# Replacements in a minibinder against a Bacillaceae PqqD family protein

The target is a PqqD family protein from Bacillaceae.

Target sequence: MLLNEELARDCFYQVNKENTCKELNSQMYIWNQQNNTYYKIGEIGTVIWEYCKYPISEQQIVAMLMEDYEVSKEECEQQVEYFLAELLADNLLVKVDLKGCLE

Starting binder, the first baseline: QRPPRRSTRRTRVVVIPANGTFTIRIRVPFNFIVRISERRAGGRRIFTITEVTTSVSFSRRRSLLQ

Backbone model:
Amino acid sequence: MLLNEELARDCFYQVNKENTCKELNSQMYIWNQQNNTYYKIGEIGTVIWEYCKYPISEQQIVAMLMEDYEVSKEECEQQVEYFLAELLADNLLVKVDLKGCLE
Amino acid sequence: QRPPRRSTRRTRVVVIPANGTFTIRIRVPFNFIVRISERRAGGRRIFTITEVTTSVSFSRRRSLLQ
Repeated sequence: MLLNEELARDCFYQVNKENTCKELNSQMYIWNQQNNTYYKIGEIGTVIWEYCKYPISEQQIVAMLMEDYEVSKEECEQQVEYFLAELLADNLLVKVDLKGCLE
Repeated sequence: QRPPRRSTRRTRVVVIPANGTFTIRIRVPFNFIVRISERRAGGRRIFTITEVTTSVSFSRRRSLLQ
């Protein structure tokens, strides 16, 4: 189906492994040495962070959250999109190109 | 980046002497993200603290059996 093929071409994301991180009490603490900034990420953000240890798309993150949590699709999409954008802006998350997967 | 409708973004700055310390109380009910960045200038430590919180509830789905 043409629409499904377009969605299969979504950007994939992965945590930037150059940052130091530690999980404590279901919350993630991150140090970005490049910008001299500490981050404390709450419980839901930490779940998203864990999903991003392997390449994953925004659509997949939303689907996984909705399997485990009661949240509307629209609200989940908006929150995930904003959270990923914040992580990308501070180089805590990186885009992953899966073009090679077409071999 | 503008936060979504059910989220708030608050930024504050704390300036202390180079050898000073401070305590910050962070209230994050849905603990989205808190950034704490430090810059040093003129013998001062300048901290920029940004809190992003959400009022969107992510309630864990209940098991059928407990």

Every complex described here is a computed model, and every outcome is a prediction from such models rather than a measurement.

## p.Arg2Ala and p.Arg9Tyr

With p.Arg2Ala and p.Arg9Tyr, predicted affinity falls. In the binder's first strand, Arg9 forms a salt bridge with target Glu86 and hydrogen-bonds to target Tyr82. Tyr9 hydrogen-bonds to Glu86 but cannot pair charges. Binder Pro3, Pro4 and Arg6, near the new alanine, also lose contacts, so either replacement could contribute.

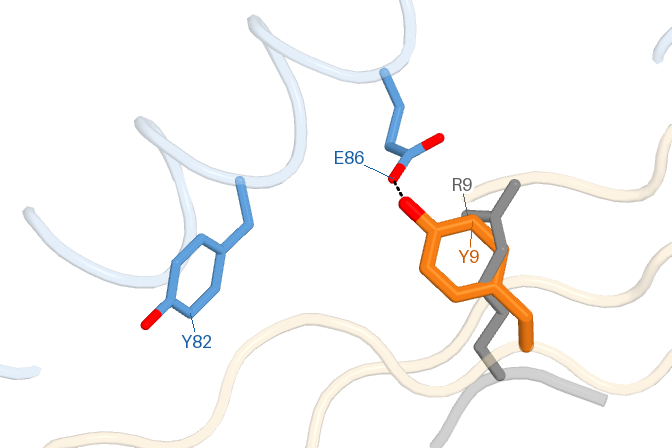
The p.Arg9Tyr site, with the old side chain gray, the new one orange, and target Tyr82 and Glu86 blue. Dashes in these pictures mark polar contacts in a single prediction; the description keeps to bonds found in a majority of the models.

## p.Ile36Ser and p.Arg60Trp

Combining p.Ile36Ser and p.Arg60Trp brings a large predicted loss. In the baseline, binder Ile36 pairs its backbone with target Tyr38, and binder Arg60 rests against target Tyr69. The variant cannot be placed reliably, so its contacts are unknown. Serine may weaken the second strand, or tryptophan may crowd the loop.

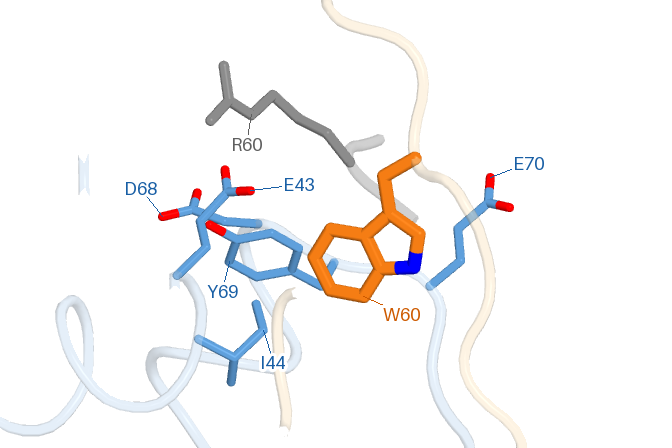
The p.Arg60Trp site, overlaid on the earlier pose, with target Glu43, Ile44 and Tyr69.

## p.Phe32Gly and p.Ser59Arg

The variant carrying p.Phe32Gly and p.Ser59Arg comes out ahead in the prediction and becomes the baseline. Binder Arg59 keeps serine's backbone bond to target Glu70 and adds packing and a salt bridge there. Binder Gly32 gives up the ring's contacts with target Gln79 and Phe83 but retains the backbone bond to Gly42, while binder Ile26 and Val28 newly reach target Lys40. Charge pairing, a loop that settles closer, or both could explain the gain.

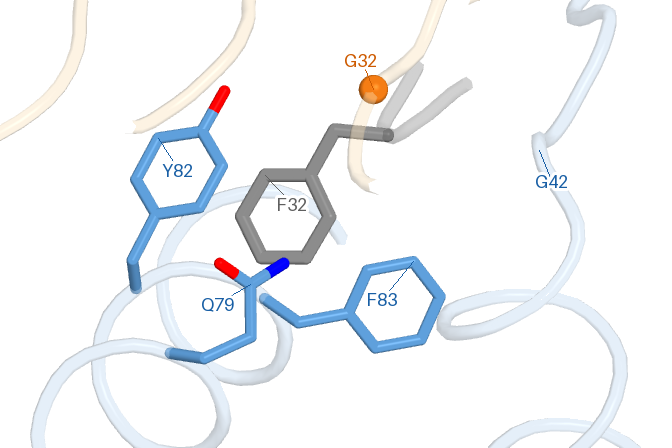
The p.Phe32Gly site beside target Gly42, Gln79, Tyr82 and Phe83.

## p.Asn31His

On its own, p.Asn31His decreases predicted affinity. In the baseline, binder loop residue Asn31 hydrogen-bonds through its backbone to target Gln79, whereas His31 only grazes target Ile44 and Gln79. The bulkier ring probably shifts the backbone out of bonding position.

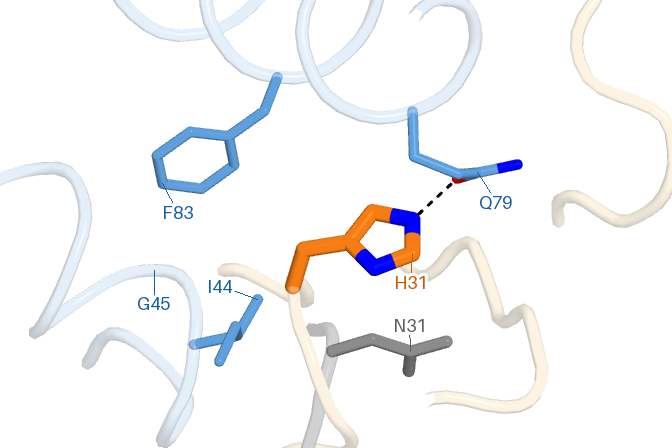
The p.Asn31His site among target Ile44, Gly45, Gln79 and Phe83.

## p.Ser37Tyr and p.Arg59Tyr

After p.Ser37Tyr and p.Arg59Tyr, the modelled interface deteriorates. The binder's small Ser37 fits against target Thr37, where tyrosine makes only glancing contact. Binder Tyr59 keeps the backbone bond to target Glu70 but loses the salt bridge and packing, and binder Asn31 releases target Gln79. Neither ring appears to make up for what it displaces.

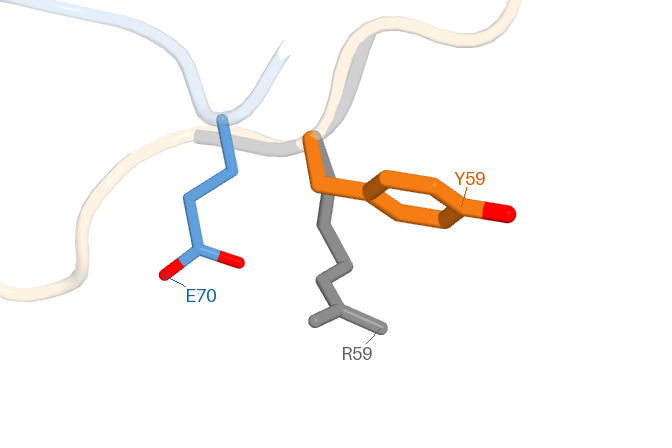
The p.Arg59Tyr site next to target Glu70.

## p.Arg5Gly and p.Asn31His

When p.Arg5Gly accompanies p.Asn31His, predicted affinity falls sharply. Binder His31 now leans on target Ile44 but again lacks the bond to Gln79, and binder Ile33 trades target Phe83 and Glu86 for Ile41. Binder Arg5 has no stable contact to lose, and Gly5 merely brushes target Gln78. Since the loss exceeds that of histidine alone, glycine seems to add a cost, perhaps by loosening the N-terminal loop.

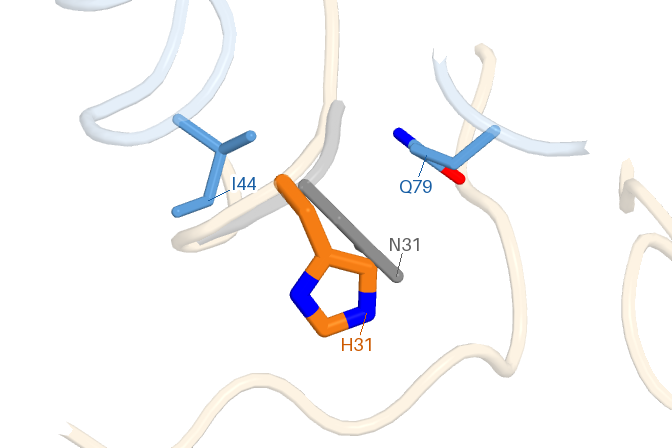
The p.Asn31His site with target Ile44 and Gln79.

## p.Arg61Ile

The replacement p.Arg61Ile leaves predicted affinity about level, and the baseline stands. Binder Ile61 cannot make arginine's side-chain hydrogen bonds to the backbone of target Met66 and Tyr69. It preserves the backbone bond to target Asp68 and contact with Asp68 and Tyr69, which apparently suffice in this loop.

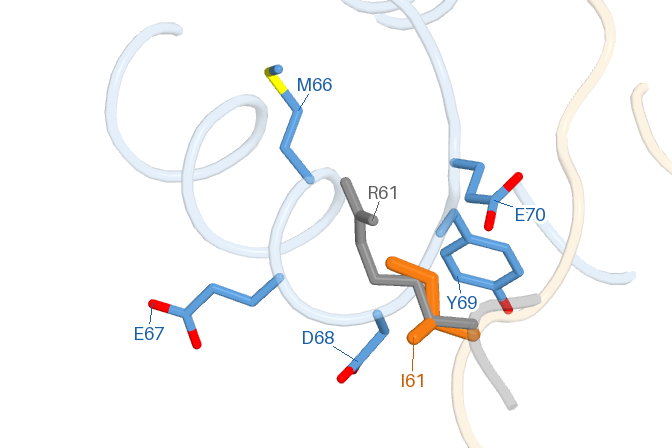
The p.Arg61Ile site along target Met66 through Glu70.

## p.Arg35Gln and p.Glu38Trp

Together, p.Arg35Gln and p.Glu38Trp come out behind in the prediction. Both lie in the binder's second strand. Gln35 still touches target Tyr39 but loses Thr37 and the salt bridge to Asp90. Binder Trp38 lies against target Asn36 without glutamate's backbone pairing. The cost could reflect the missing charge or a frayed strand end.

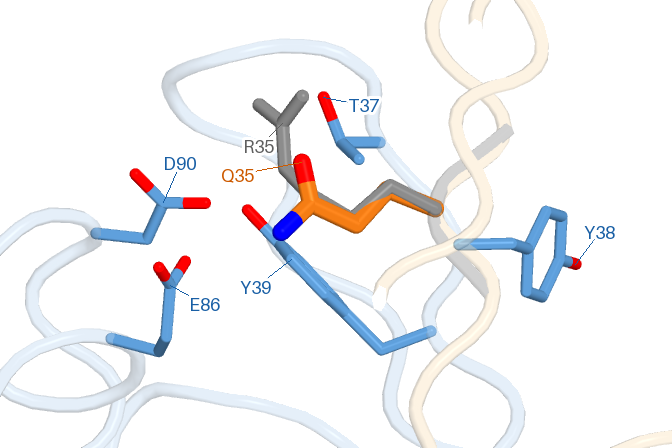
The p.Arg35Gln site facing target Thr37, Tyr39, Glu86 and Asp90.

## p.Val56Asp and p.Arg59His

Introducing p.Val56Asp and p.Arg59His gives a predicted loss. Binder Val56 nestles against target Glu75 and Gln79, but Asp56 holds neither, plausibly because Glu75 repels it. Binder His59 retains only the backbone bond to target Glu70, as tyrosine does there, and binder Asn31 loses its bond to Gln79. Both replacements make this loop less complementary in charge to an acidic surface.

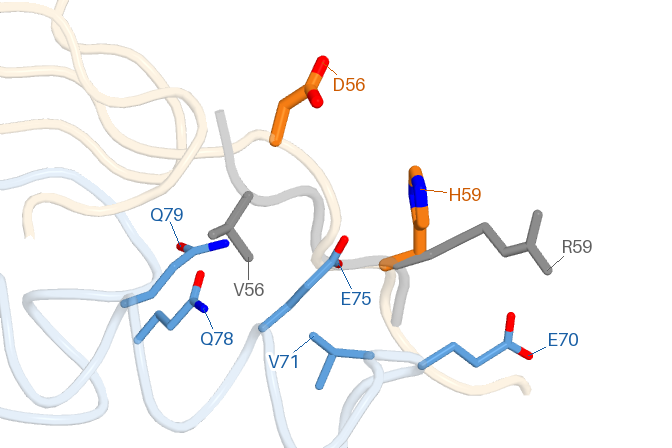
The p.Val56Asp and p.Arg59His sites with target Glu70, Glu75 and Gln79.

## p.Phe30Thr and p.Val34Glu

With p.Phe30Thr and p.Val34Glu, the prediction hardly moves, and neither is kept. Binder Thr30 reproduces phenylalanine's backbone bonds and packing with target Glu43 and Ile44. Binder Glu34 maintains the strand's pairing with target Lys40. Both positions seem to work mainly through their backbones, which would explain why such different side chains fit.

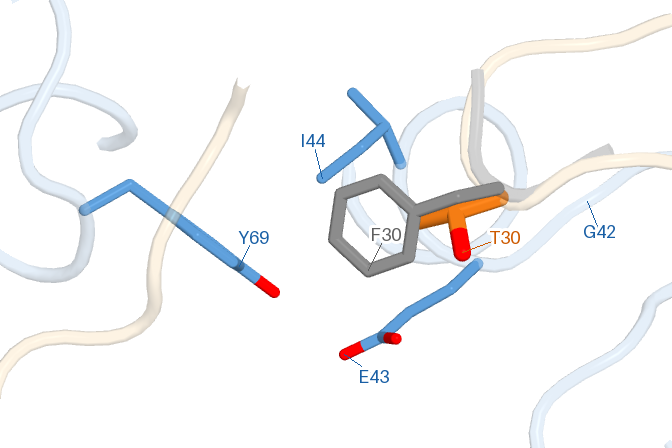
The p.Phe30Thr site near target Gly42, Glu43, Ile44 and Tyr69.

## p.Arg5Lys and p.Arg35His

The pair p.Arg5Lys and p.Arg35His leaves predicted affinity essentially unchanged and is not carried forward. Binder Lys5, like arginine, finds no lasting partner. Binder His35 stays against target Tyr39 while losing Thr37 and the Asp90 salt bridge. That bridge therefore looks dispensable, which casts suspicion on p.Glu38Trp in the earlier pair, although no variant isolates it.

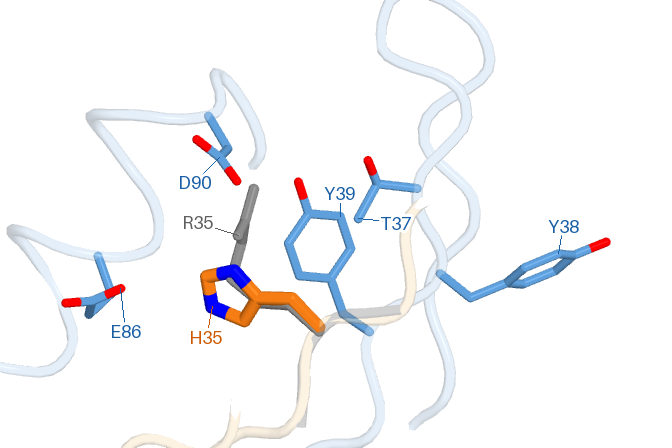
The p.Arg35His site opposite target Thr37, Tyr39, Glu86 and Asp90.

## p.Thr54Val

With p.Thr54Val alone, predicted affinity decreases. In the binder's third strand, valine matches threonine's shape and still contacts target Gln79 and Tyr82, but it has no hydroxyl to hydrogen-bond with Gln79. No other contact changes, so that bond is the likely reason threonine is favored.

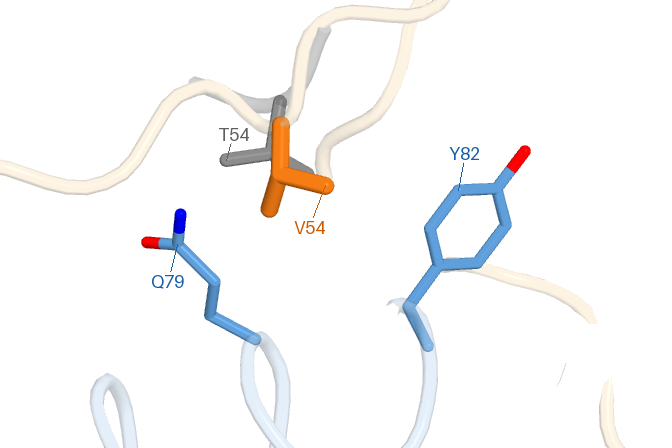
The p.Thr54Val site against target Gln79 and Tyr82.

## p.Val34Gly and p.Arg61Leu

Under p.Val34Gly and p.Arg61Leu, the modelled interface deteriorates. Binder Gly34 still pairs with target Lys40, binder Leu61 loses the side-chain bonds to target Met66 and Tyr69, and binder Asn31 lets go of target Gln79. Because isoleucine at position 61 sheds the same side-chain bonds without penalty, glycine is the likelier cause, perhaps by making the second strand too flexible.

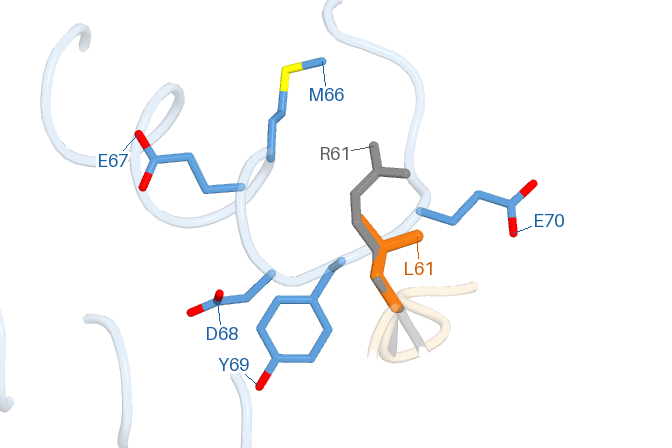
The p.Arg61Leu site beside target Met66 through Glu70.

## p.Arg5Leu and p.Arg6His

With p.Arg5Leu and p.Arg6His, predicted affinity rises, and both enter the baseline. Binder Leu5 settles against Gln78 and Tyr82 on a target helix, where neither arginine nor lysine takes hold. Binder His6 gives up only a faint touch on Gln78, and binder Arg35 gains a hydrogen bond to the backbone of target Glu86. Leucine's nonpolar packing is the most evident explanation, though it is not tested alone.

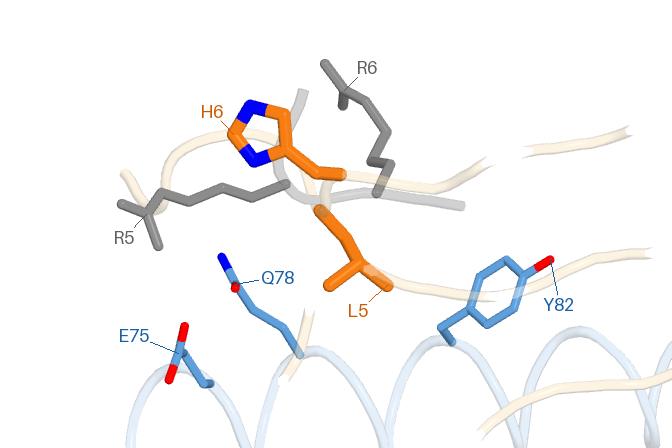
The p.Arg5Leu and p.Arg6His sites with target Glu75, Gln78 and Tyr82.

## p.Ile33Phe and p.Arg60Pro

The variant with p.Ile33Phe and p.Arg60Pro roughly ties in the prediction, so the baseline stays. Binder Phe33 adds target Ile41 to isoleucine's contacts with Phe83 and Glu86. Binder Pro60 remains against target Tyr69 but forfeits a salt bridge with Glu43. The two effects may cancel, or both may be small.

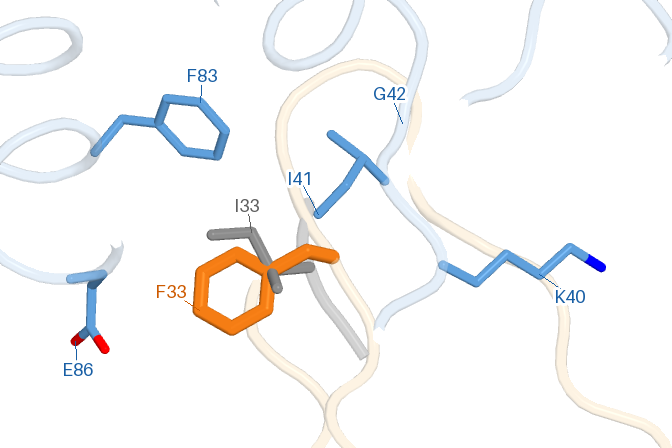
The p.Ile33Phe site among target Ile41, Phe83 and Glu86.

## p.Phe30Pro

The single replacement p.Phe30Pro yields a predicted gain and joins the baseline. Binder Pro30 loses the aromatic ring's contacts with target Glu43, Ile44 and Tyr69, yet keeps the backbone bonds to Glu43 and Ile44. Elsewhere, binder Val28, Ile36 and Arg60 gain contacts with target Gln27, Tyr38 and Tyr69, respectively. Proline restricts backbone rotation and may hold the loop in a suitable shape, which threonine would do less well.

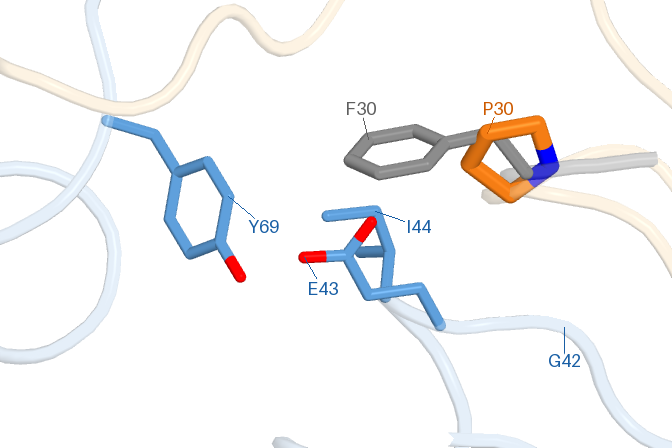
The p.Phe30Pro site with target Gly42, Glu43, Ile44 and Tyr69.

## p.Ser7Val and p.Arg60Pro

Adding p.Ser7Val and p.Arg60Pro increases predicted affinity, and both are kept. Binder Ser7 has no persistent contact in this baseline, while the nonpolar, strand-favoring Val7 meets target Tyr82. Binder Pro60 still lies against target Tyr69 but loses arginine's hydrogen bond to it and the Glu43 salt bridge. Binder Leu64 newly reaches target Asp68 and Tyr69. Proline's earlier appearance in a neutral pair hints that valine contributes, but the backgrounds differ.

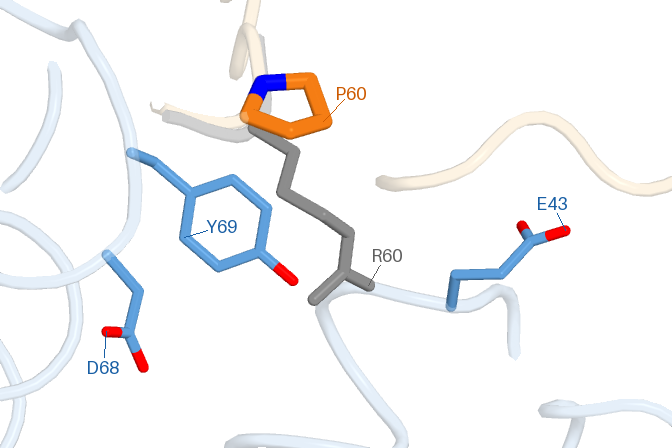
The p.Arg60Pro site near target Glu43, Asp68 and Tyr69.

## The resulting design and what the target favors

This last baseline is the best design overall, far ahead of the start in predicted affinity. It carries p.Arg5Leu, p.Arg6His, p.Ser7Val, p.Phe30Pro, p.Phe32Gly, p.Ser59Arg and p.Arg60Pro.

Final sequence: QRPPLHVTRRTRVVVIPANGTFTIRIRVPPNGIVRISERRAGGRRIFTITEVTTSVSFRPRRSLLQ

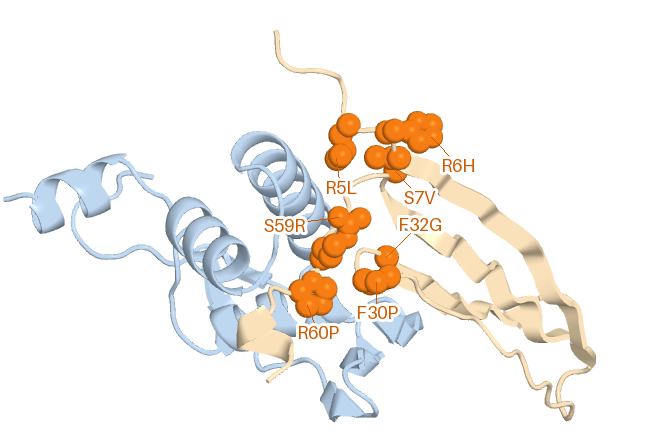
The final complex, with the target pale blue, the binder pale orange, and side chains that differ from the start as orange spheres.

The predictions favor a binder whose backbone pairs with the target's: binder Val34, Ile36 and Glu38 run along target Lys40, Tyr38 and Asn36. In the preceding loop, shape appears to matter more than bulk, with Pro30, Asn31 and Gly32 all bonding through their backbones.

Against the target helix bearing Gln78, Gln79, Tyr82 and Glu86, the models favor nonpolar side chains at binder positions 5, 7, 33 and 56, a hydroxyl at 54 and probably arginine at 9. Beside target Asp68 to Glu70, they favor arginine at binder position 59, although its salt bridge is absent from the final model, and accept proline at 60 and isoleucine at 61. Binder Phe58 makes broad contact nearby but is never varied.

The predictions argue most directly against histidine at binder position 31 and valine at 54. Paired replacements also suggest avoiding glycine at 5 or 34, an acid at 56, and large aromatic rings at 37 or 38.